Designing a nanobody against the arginine repressor

Target, the arginine repressor of the Enterobacter cloacae complex: MNPQLRPAPDAARTVSEMVVSVEHNSEFILIHTVAGYGRAVARILDYHQLPEILGVVAGSSIVWVAPRVVKRTALVHKQINYFTQNALIFTKNRLH

Starting nanobody, numbered sequentially along the chain: QVQLVESGGGLVQAGGSLRLSCAASGSTFSAYVAGWYRQAPGKQRELVATILSNGVTRYADSVKGRFTISRDNAKNTVYLQMNSLKPEDTAVYYCRHMGSRGRRLLDYWGQGTQVTVSS

Co-folded model of the target and the binder:
Amino acid sequence: MNPQLRPAPDAARTVSEMVVSVEHNSEFILIHTVAGYGRAVARILDYHQLPEILGVVAGSSIVWVAPRVVKRTALVHKQINYFTQNALIFTKNRLH
Amino acid sequence: QVQLVESGGGLVQAGGSLRLSCAASGSTFSAYVAGWYRQAPGKQRELVATILSNGVTRYADSVKGRFTISRDNAKNTVYLQMNSLKPEDTAVYYCRHMGSRGRRLLDYWGQGTQVTVSS
Repeated sequence: MNPQLRPAPDAARTVSEMVVSVEHNSEFILIHTVAGYGRAVARILDYHQLPEILGVVAGSSIVWVAPRVVKRTALVHKQINYFTQNALIFTKNRLH
Repeated sequence: QVQLVESGGGLVQAGGSLRLSCAASGSTFSAYVAGWYRQAPGKQRELVATILSNGVTRYADSVKGRFTISRDNAKNTVYLQMNSLKPEDTAVYYCRHMGSRGRRLLDYWGQGTQVTVSS
């Protein structure tokens, strides 16, 4: 199977379209999202089960990411930036 | 204008136990992330334990297996159960609550409570 071939879902978008910024404070990574997309971004992070992430909590426009190892927070910040550039968000087509 | 009020510190013999409490008051602020930090004289403040609002926890290696962080979301209170205490645990313990209101980050610290472990 060609890894560059991807089926085009009906409303696929990259996570980066929903992300305003990705910051860190030496202990946590903070993802600021477009309003209403915080929990969606958090679910996609959880789905990918990134091993350096201990846990994720979200509100409507912010996602808090706890690194497993605090001393690696800057590394995890870079991994999340890469993730947000490459991960897809699927939106359902509304019929009604 | 959230106040964090720590309690439960004191003097204890090595091998003993203490339970710290940290209650948030003044608003309906619910922290996404809460934790305990400590600072011994002449040393930098260090993380002891973290708890997320979904119950996930993280511990410093030096306290893992001896300390347990927990929270009661209904009371806006975070606890640190400290067992098998050692003289090296002697420090001022600070609680910290972090969250957001819209796009504004909220980051509150308590005043600290002294824990002294005698040998």

All structures and binding effects described here were computed, not measured.

Round 1. The first substitutions were M98→L and R103→G, in the nanobody's CDR3. M98 rested against target F28 and W64, while R103 only grazed target H32. Predicted binding was reduced, and the starting design remained the parent sequence. The variant could not be placed reliably on the target, leaving no contacts to explain the loss.

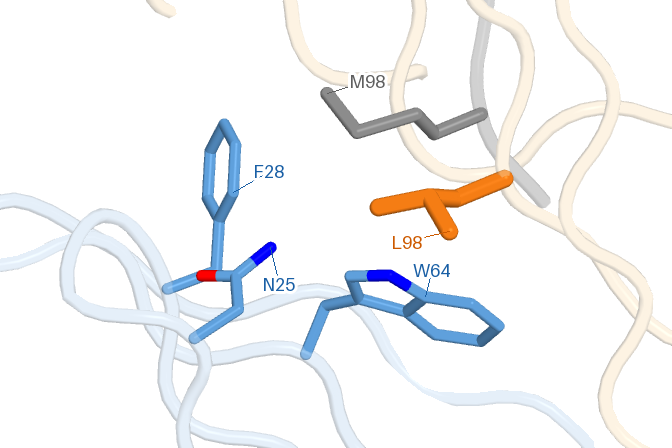
M98→L near target N25, F28 and W64, with the old side chain gray, the new one orange and target residues blue. The close-ups each come from a single predicted structure, whose polar contacts are dashed; only those that persist from model to model count as bonds in the text.

Round 2. Y32→V in CDR1 was combined with T57→Y and R58→I in CDR2. Y32 lay against target V57 and W64, and T57 brushed target L54. R58 contacted target F28, L54 and V70 and hydrogen-bonded to the P67 backbone. The variant came out behind in the prediction, with no dependable pose. Valine and isoleucine may have been too short to cover the same surfaces.

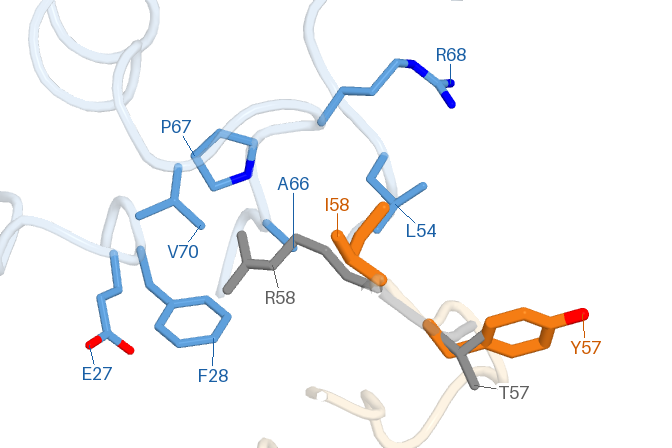
R58→I and T57→Y, laid onto the parent's pose, near target F28, L54, P67 and V70.

Round 3. T57→W and M98→W put tryptophans where threonine had skimmed target L54 and methionine had met target F28 and W64. Predicted binding was reduced. No clear binding mode emerged, perhaps because one or both indole rings were too bulky for their surroundings.

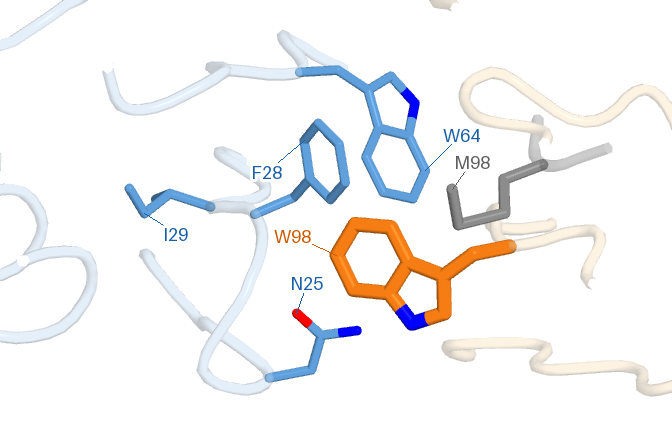
M98→W beside target N25, F28, I29 and W64.

Round 4. Y32→H and R58→W replaced the tyrosine on target V57 and W64 and the arginine spanning target F28, L54, P67 and V70. Predicted binding was greatly improved, and this became the parent sequence. Binder H32 contacted target A58, G59 and W64 and hydrogen-bonded to the A58 backbone. W58 covered target L54 and V70 and hydrogen-bonded to the R68 backbone. In CDR3, S100 gained target W64 and L105 gained target I62, while M98 lost target W64. Tryptophan plausibly suited its site by offering a broad nonpolar face along with a hydrogen-bond donor, but its contribution could not be separated from the histidine's.

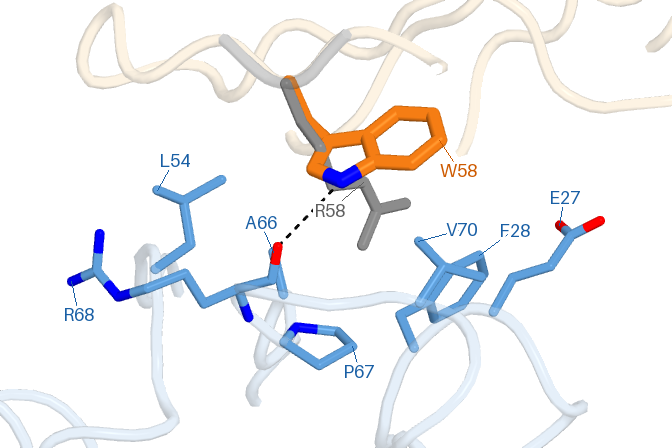
R58→W among target F28, L54, P67, R68 and V70.

Round 5. H32→Y and W58→R restored the original residues facing target W64 and the L54/V70 patch, while G99→E replaced a glycine at the edge of target W64. This came out far behind in the prediction and had no reliable pose. The reversions presumably gave back the earlier gain, and a negative charge beside the target's tryptophan may have added to the cost.

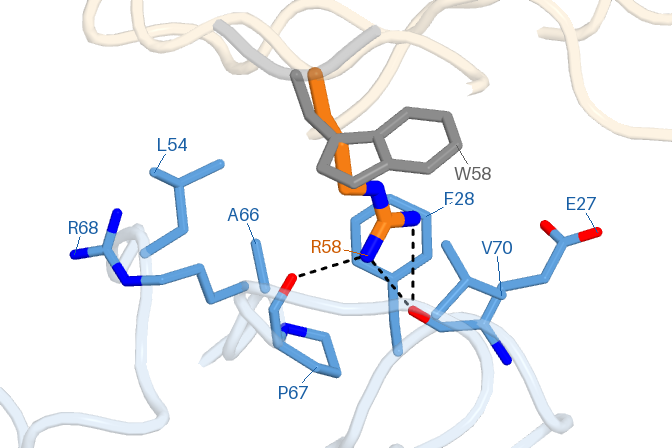
W58→R near target L54, P67, R68 and V70.

Round 6. L52→Q, W58→S and R103→N came together. L52 sat on target G55, V57 and A66, W58 on target L54 and V70, and R103 against target S61. Predicted binding was sharply reduced, and the nanobody's placement was uncertain. Polar side chains at binder positions 52 and 58 were probably poor partners for this largely nonpolar surface.

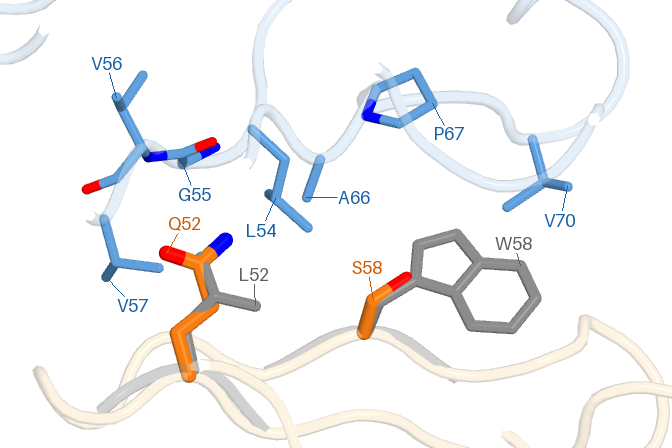
W58→S and L52→Q, superimposed on the parent's pose, with target L54, G55, V57, A66 and V70.

Round 7. T57→A was paired with M98→F. The threonine made marginal contact with target L54, and the methionine leaned on target F28. In the prediction the pair fell far behind the parent sequence. Without a trustworthy pose, the contacts offered no explanation, and neither substitution could be singled out.

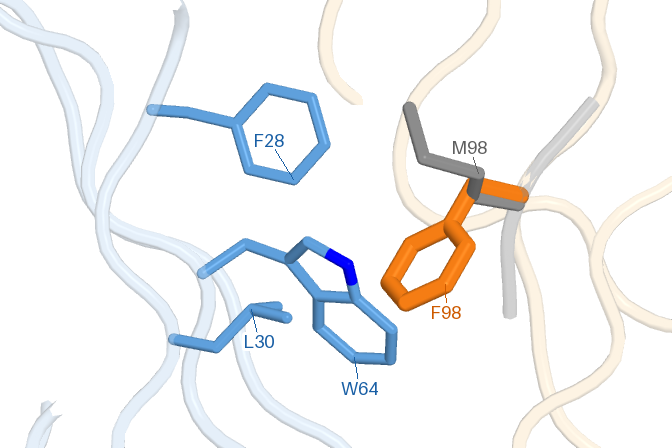
M98→F, laid onto the parent's pose, beside target F28, L30 and W64.

Round 8. The substitutions were N54→G, W58→E and G99→S. N54 hydrogen-bonded to the backbone of target V56 and touched target V57, W58 covered target L54 and V70, and G99 grazed target W64. Predicted binding was greatly reduced, with no well-defined complex. Likely costs were the loss of the asparagine's hydrogen bond and a carboxylate facing a hydrophobic patch.

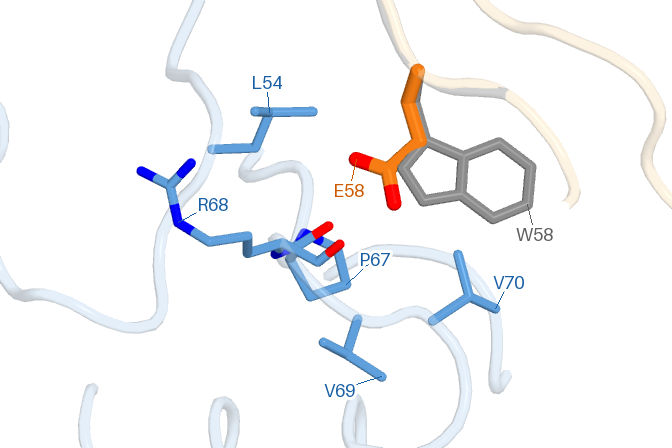
W58→E, overlaid on the parent's pose, near target L54, R68 and V70.

Round 9. L52→R changed the leucine over target G55, V57 and A66. It came with G102→R and R104→G, where the glycine had skimmed target S60, S61 and I62 and the arginine only I62. The variant came out far behind in the prediction and could not be positioned with confidence. Burying a charge in the leucine's place seemed the likeliest difficulty.

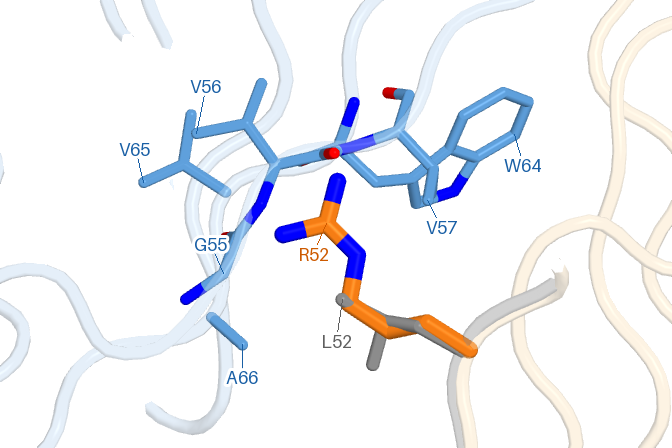
L52→R, laid onto the parent's pose, with target G55, V57, W64 and A66.

Round 10. V33→M, S100→P and L105→V all altered residues touching target W64. S100 also met target I62, and L105 met target L30 and I62. Predicted binding was strongly reduced, and no convincing pose was found. Proline may have distorted CDR3, or methionine may have crowded the target's tryptophan.

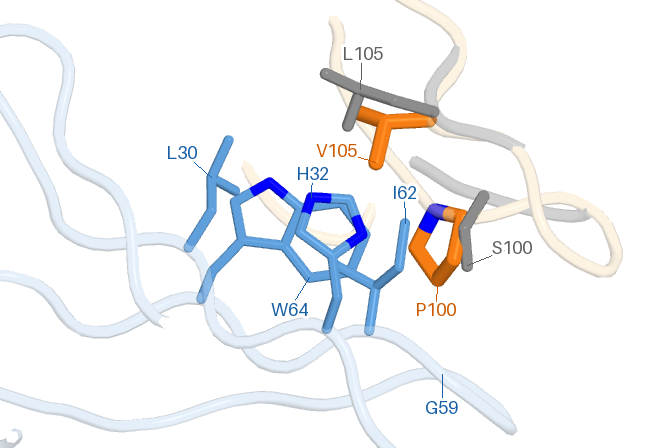
L105→V and S100→P, superimposed on the parent's pose, near target L30, I62 and W64.

Round 11. This round combined L52→P, R104→A and L105→P. L52 contacted target G55, V57 and A66, R104 brushed target I62, and L105 lay on target L30, I62 and W64. The result was far behind in the prediction, its binding mode unresolved. Proline restricts the backbone and lacks an amide hydrogen, so it could have reshaped both CDR2 and CDR3.

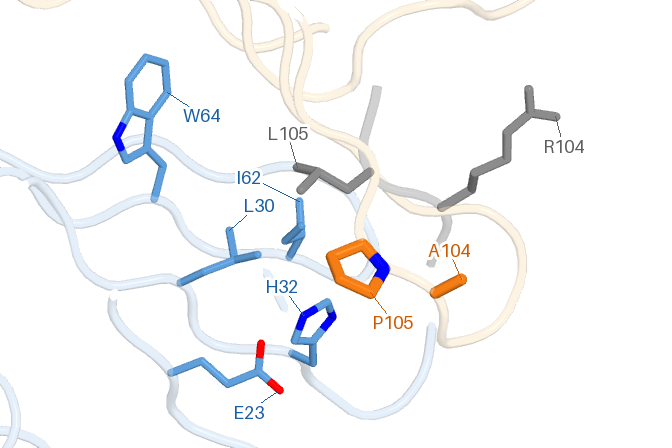
L105→P and R104→A near target L30, H32, I62 and W64.

Round 12. N54→Y replaced the asparagine bonded to the backbone of target V56, and M98→L replaced the methionine on target F28. Predicted binding was greatly reduced, leaving no dependable pose. As in round 8, losing the small hydrogen-bonding side chain may have mattered, though M98→L had also appeared in an earlier losing variant.

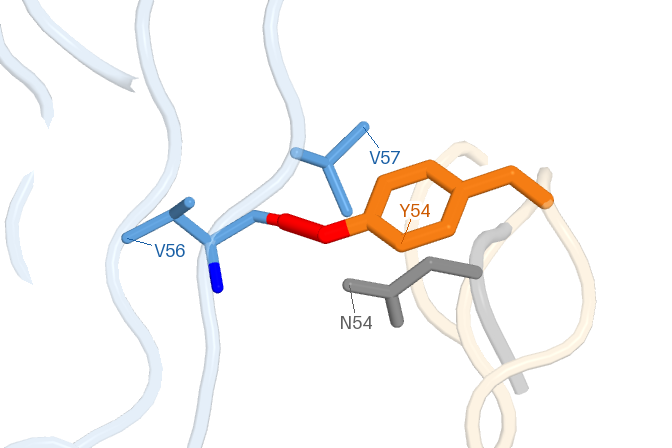
N54→Y beside target V56 and V57.

Round 13. L52→M, T57→A and L105→V were made together. L52 rested on target G55, V57 and A66, T57 grazed target L54, and L105 touched target L30, I62 and W64. Predicted binding was improved, and all three entered the parent sequence. M52 kept the leucine's contacts and added target V56 and W64, suggesting that a longer, flexible nonpolar chain fitted the strands better. A57 stayed peripheral, and V105 held target L30 and W64 but not I62. Binder H32 traded target A58, including the hydrogen bond, for target V57. Binder L47 reached target V70, and M98 regained target W64 as S100 lost it. T57→A and L105→V had each appeared in a losing variant, so their companions evidently mattered.

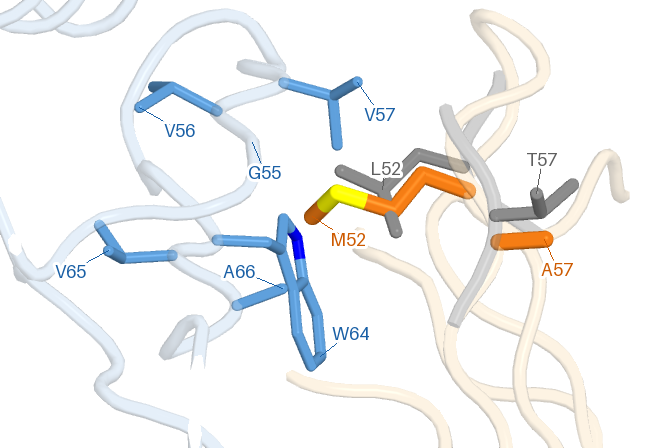
L52→M and T57→A with target G55, V56, V57, W64 and A66.

Round 14. W58→F, S100→R and G102→Y changed the tryptophan on target L54, V70 and the R68 backbone, the serine on target I62, and a glycine lightly touching target S60 to I62. The variant landed far behind in the prediction, with no reliable placement. Phenylalanine cannot donate the indole's hydrogen bond, and the larger CDR3 residues may have crowded the target's loop.

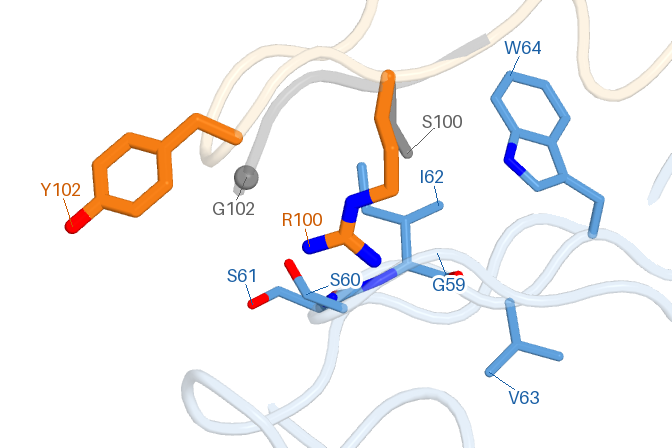
S100→R and G102→Y, laid onto the parent's pose, near target G59, S60, S61 and I62.

Round 15. H32→Y, W58→R and V105→L restored starting residues. Binder H32 had contacted target V57 and W64, W58 target L54, R68 and V70, and V105 target L30 and W64. Predicted binding was reduced. Y32 touched target V57, G59, I62 and W64, while R58 lay on target F28, L54 and V70 and hydrogen-bonded to the E27 and P67 backbones. L105 kept only target L30, and binder L47 lost target E27 and V70. The added contacts apparently did not make up for the lost packing, or for the cost of stripping water from arginine.

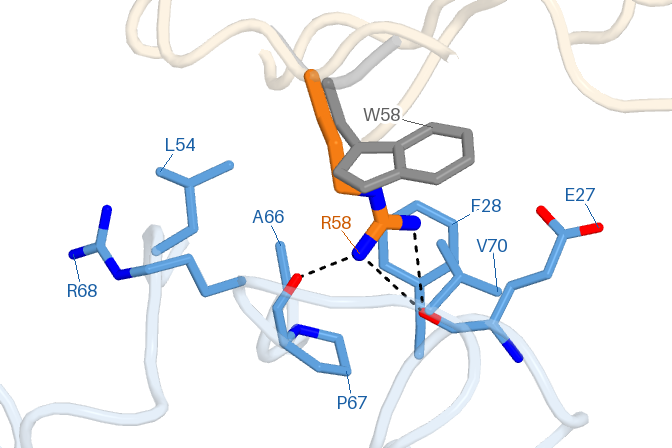
W58→R among target E27, F28, L54, P67 and V70.

Round 16. H32→S, V56→P and R104→K replaced the histidine on target V57 and W64, the valine on target L54, and an arginine brushing target I62. Predicted binding was greatly reduced, and the nanobody adopted a different pose. S32 only grazed target I62, P56 skimmed target V57 and A58, and K104 made no consistent contact. Removing the CDR1 ring or constraining CDR2 probably undermined the earlier fit.

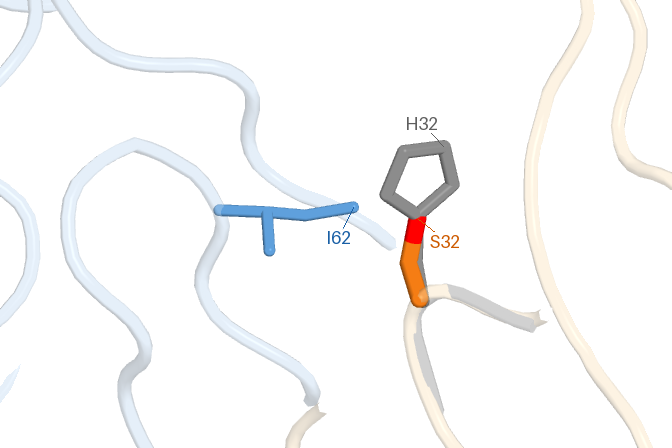
H32→S near target I62, with the parent laid onto the new pose.

Round 17. T28→I, M98→F and G99→Q were combined. T28 had no persistent target contact, M98 lay against target F28 and W64, and G99 just reached target W64. The variant came out ahead in the prediction and became the parent sequence. I28 remained off the interface, F98 rested on target W64 alone, and Q99 only grazed it. Binder H32 shifted from target V57 to G59. Aromatic packing by F98 may have helped, but the same substitution had been part of a large loss in round 7, and the contacts did not clearly explain the gain.

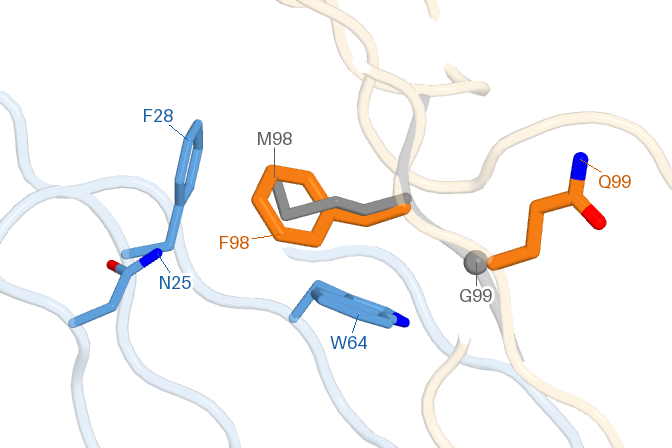
M98→F and G99→Q beside target N25, F28 and W64.

The best design was that of round 17, far ahead of the start in predicted binding. It carried T28→I, Y32→H, L52→M, T57→A, R58→W, M98→F, G99→Q and L105→V.

Final nanobody: QVQLVESGGGLVQAGGSLRLSCAASGSIFSAHVAGWYRQAPGKQRELVATIMSNGVAWYADSVKGRFTISRDNAKNTVYLQMNSLKPEDTAVYYCRHFQSRGRRVLDYWGQGTQVTVSS

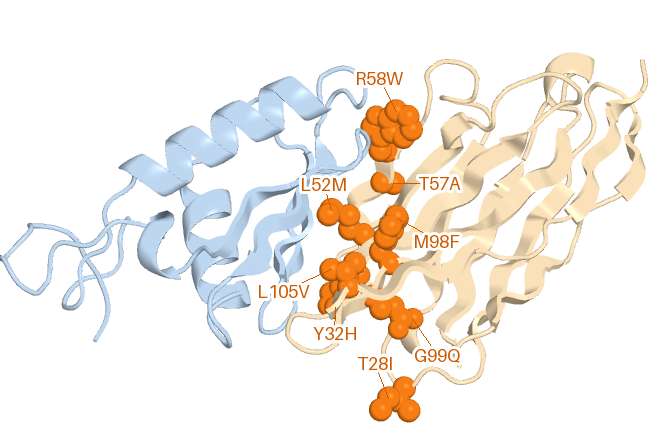
The final complex, with the target pale blue, the binder pale orange and the side chains that differ from the start as orange spheres.

The predictions favored a binder that covered the target's nonpolar strands and hydrogen-bonded to nearby backbone. In CDR2, that meant tryptophan at 58 for target L54, V70 and the R68 backbone, flexible, nonpolar methionine at 52 across target G55 to V57 and W64 to A66, and valine at 56 beside target L54. Asparagine at binder position 54 supplied the bond to the backbone of target V56. Target W64 was surrounded by the rings of binder H32 and F98 and the compact hydrophobic V33 and V105, with the small binder S100 against target I62. Target E27 took a hydrogen bond from binder Y37 and a salt bridge from binder R96, neither of which was varied.

The predictions disfavored variants that replaced binder W58, H32 or N54, put a polar or charged residue at 52, introduced proline at contact positions, or enlarged 100 and 102. Because substitutions always came in groups, these preferences applied most securely to the combinations tried.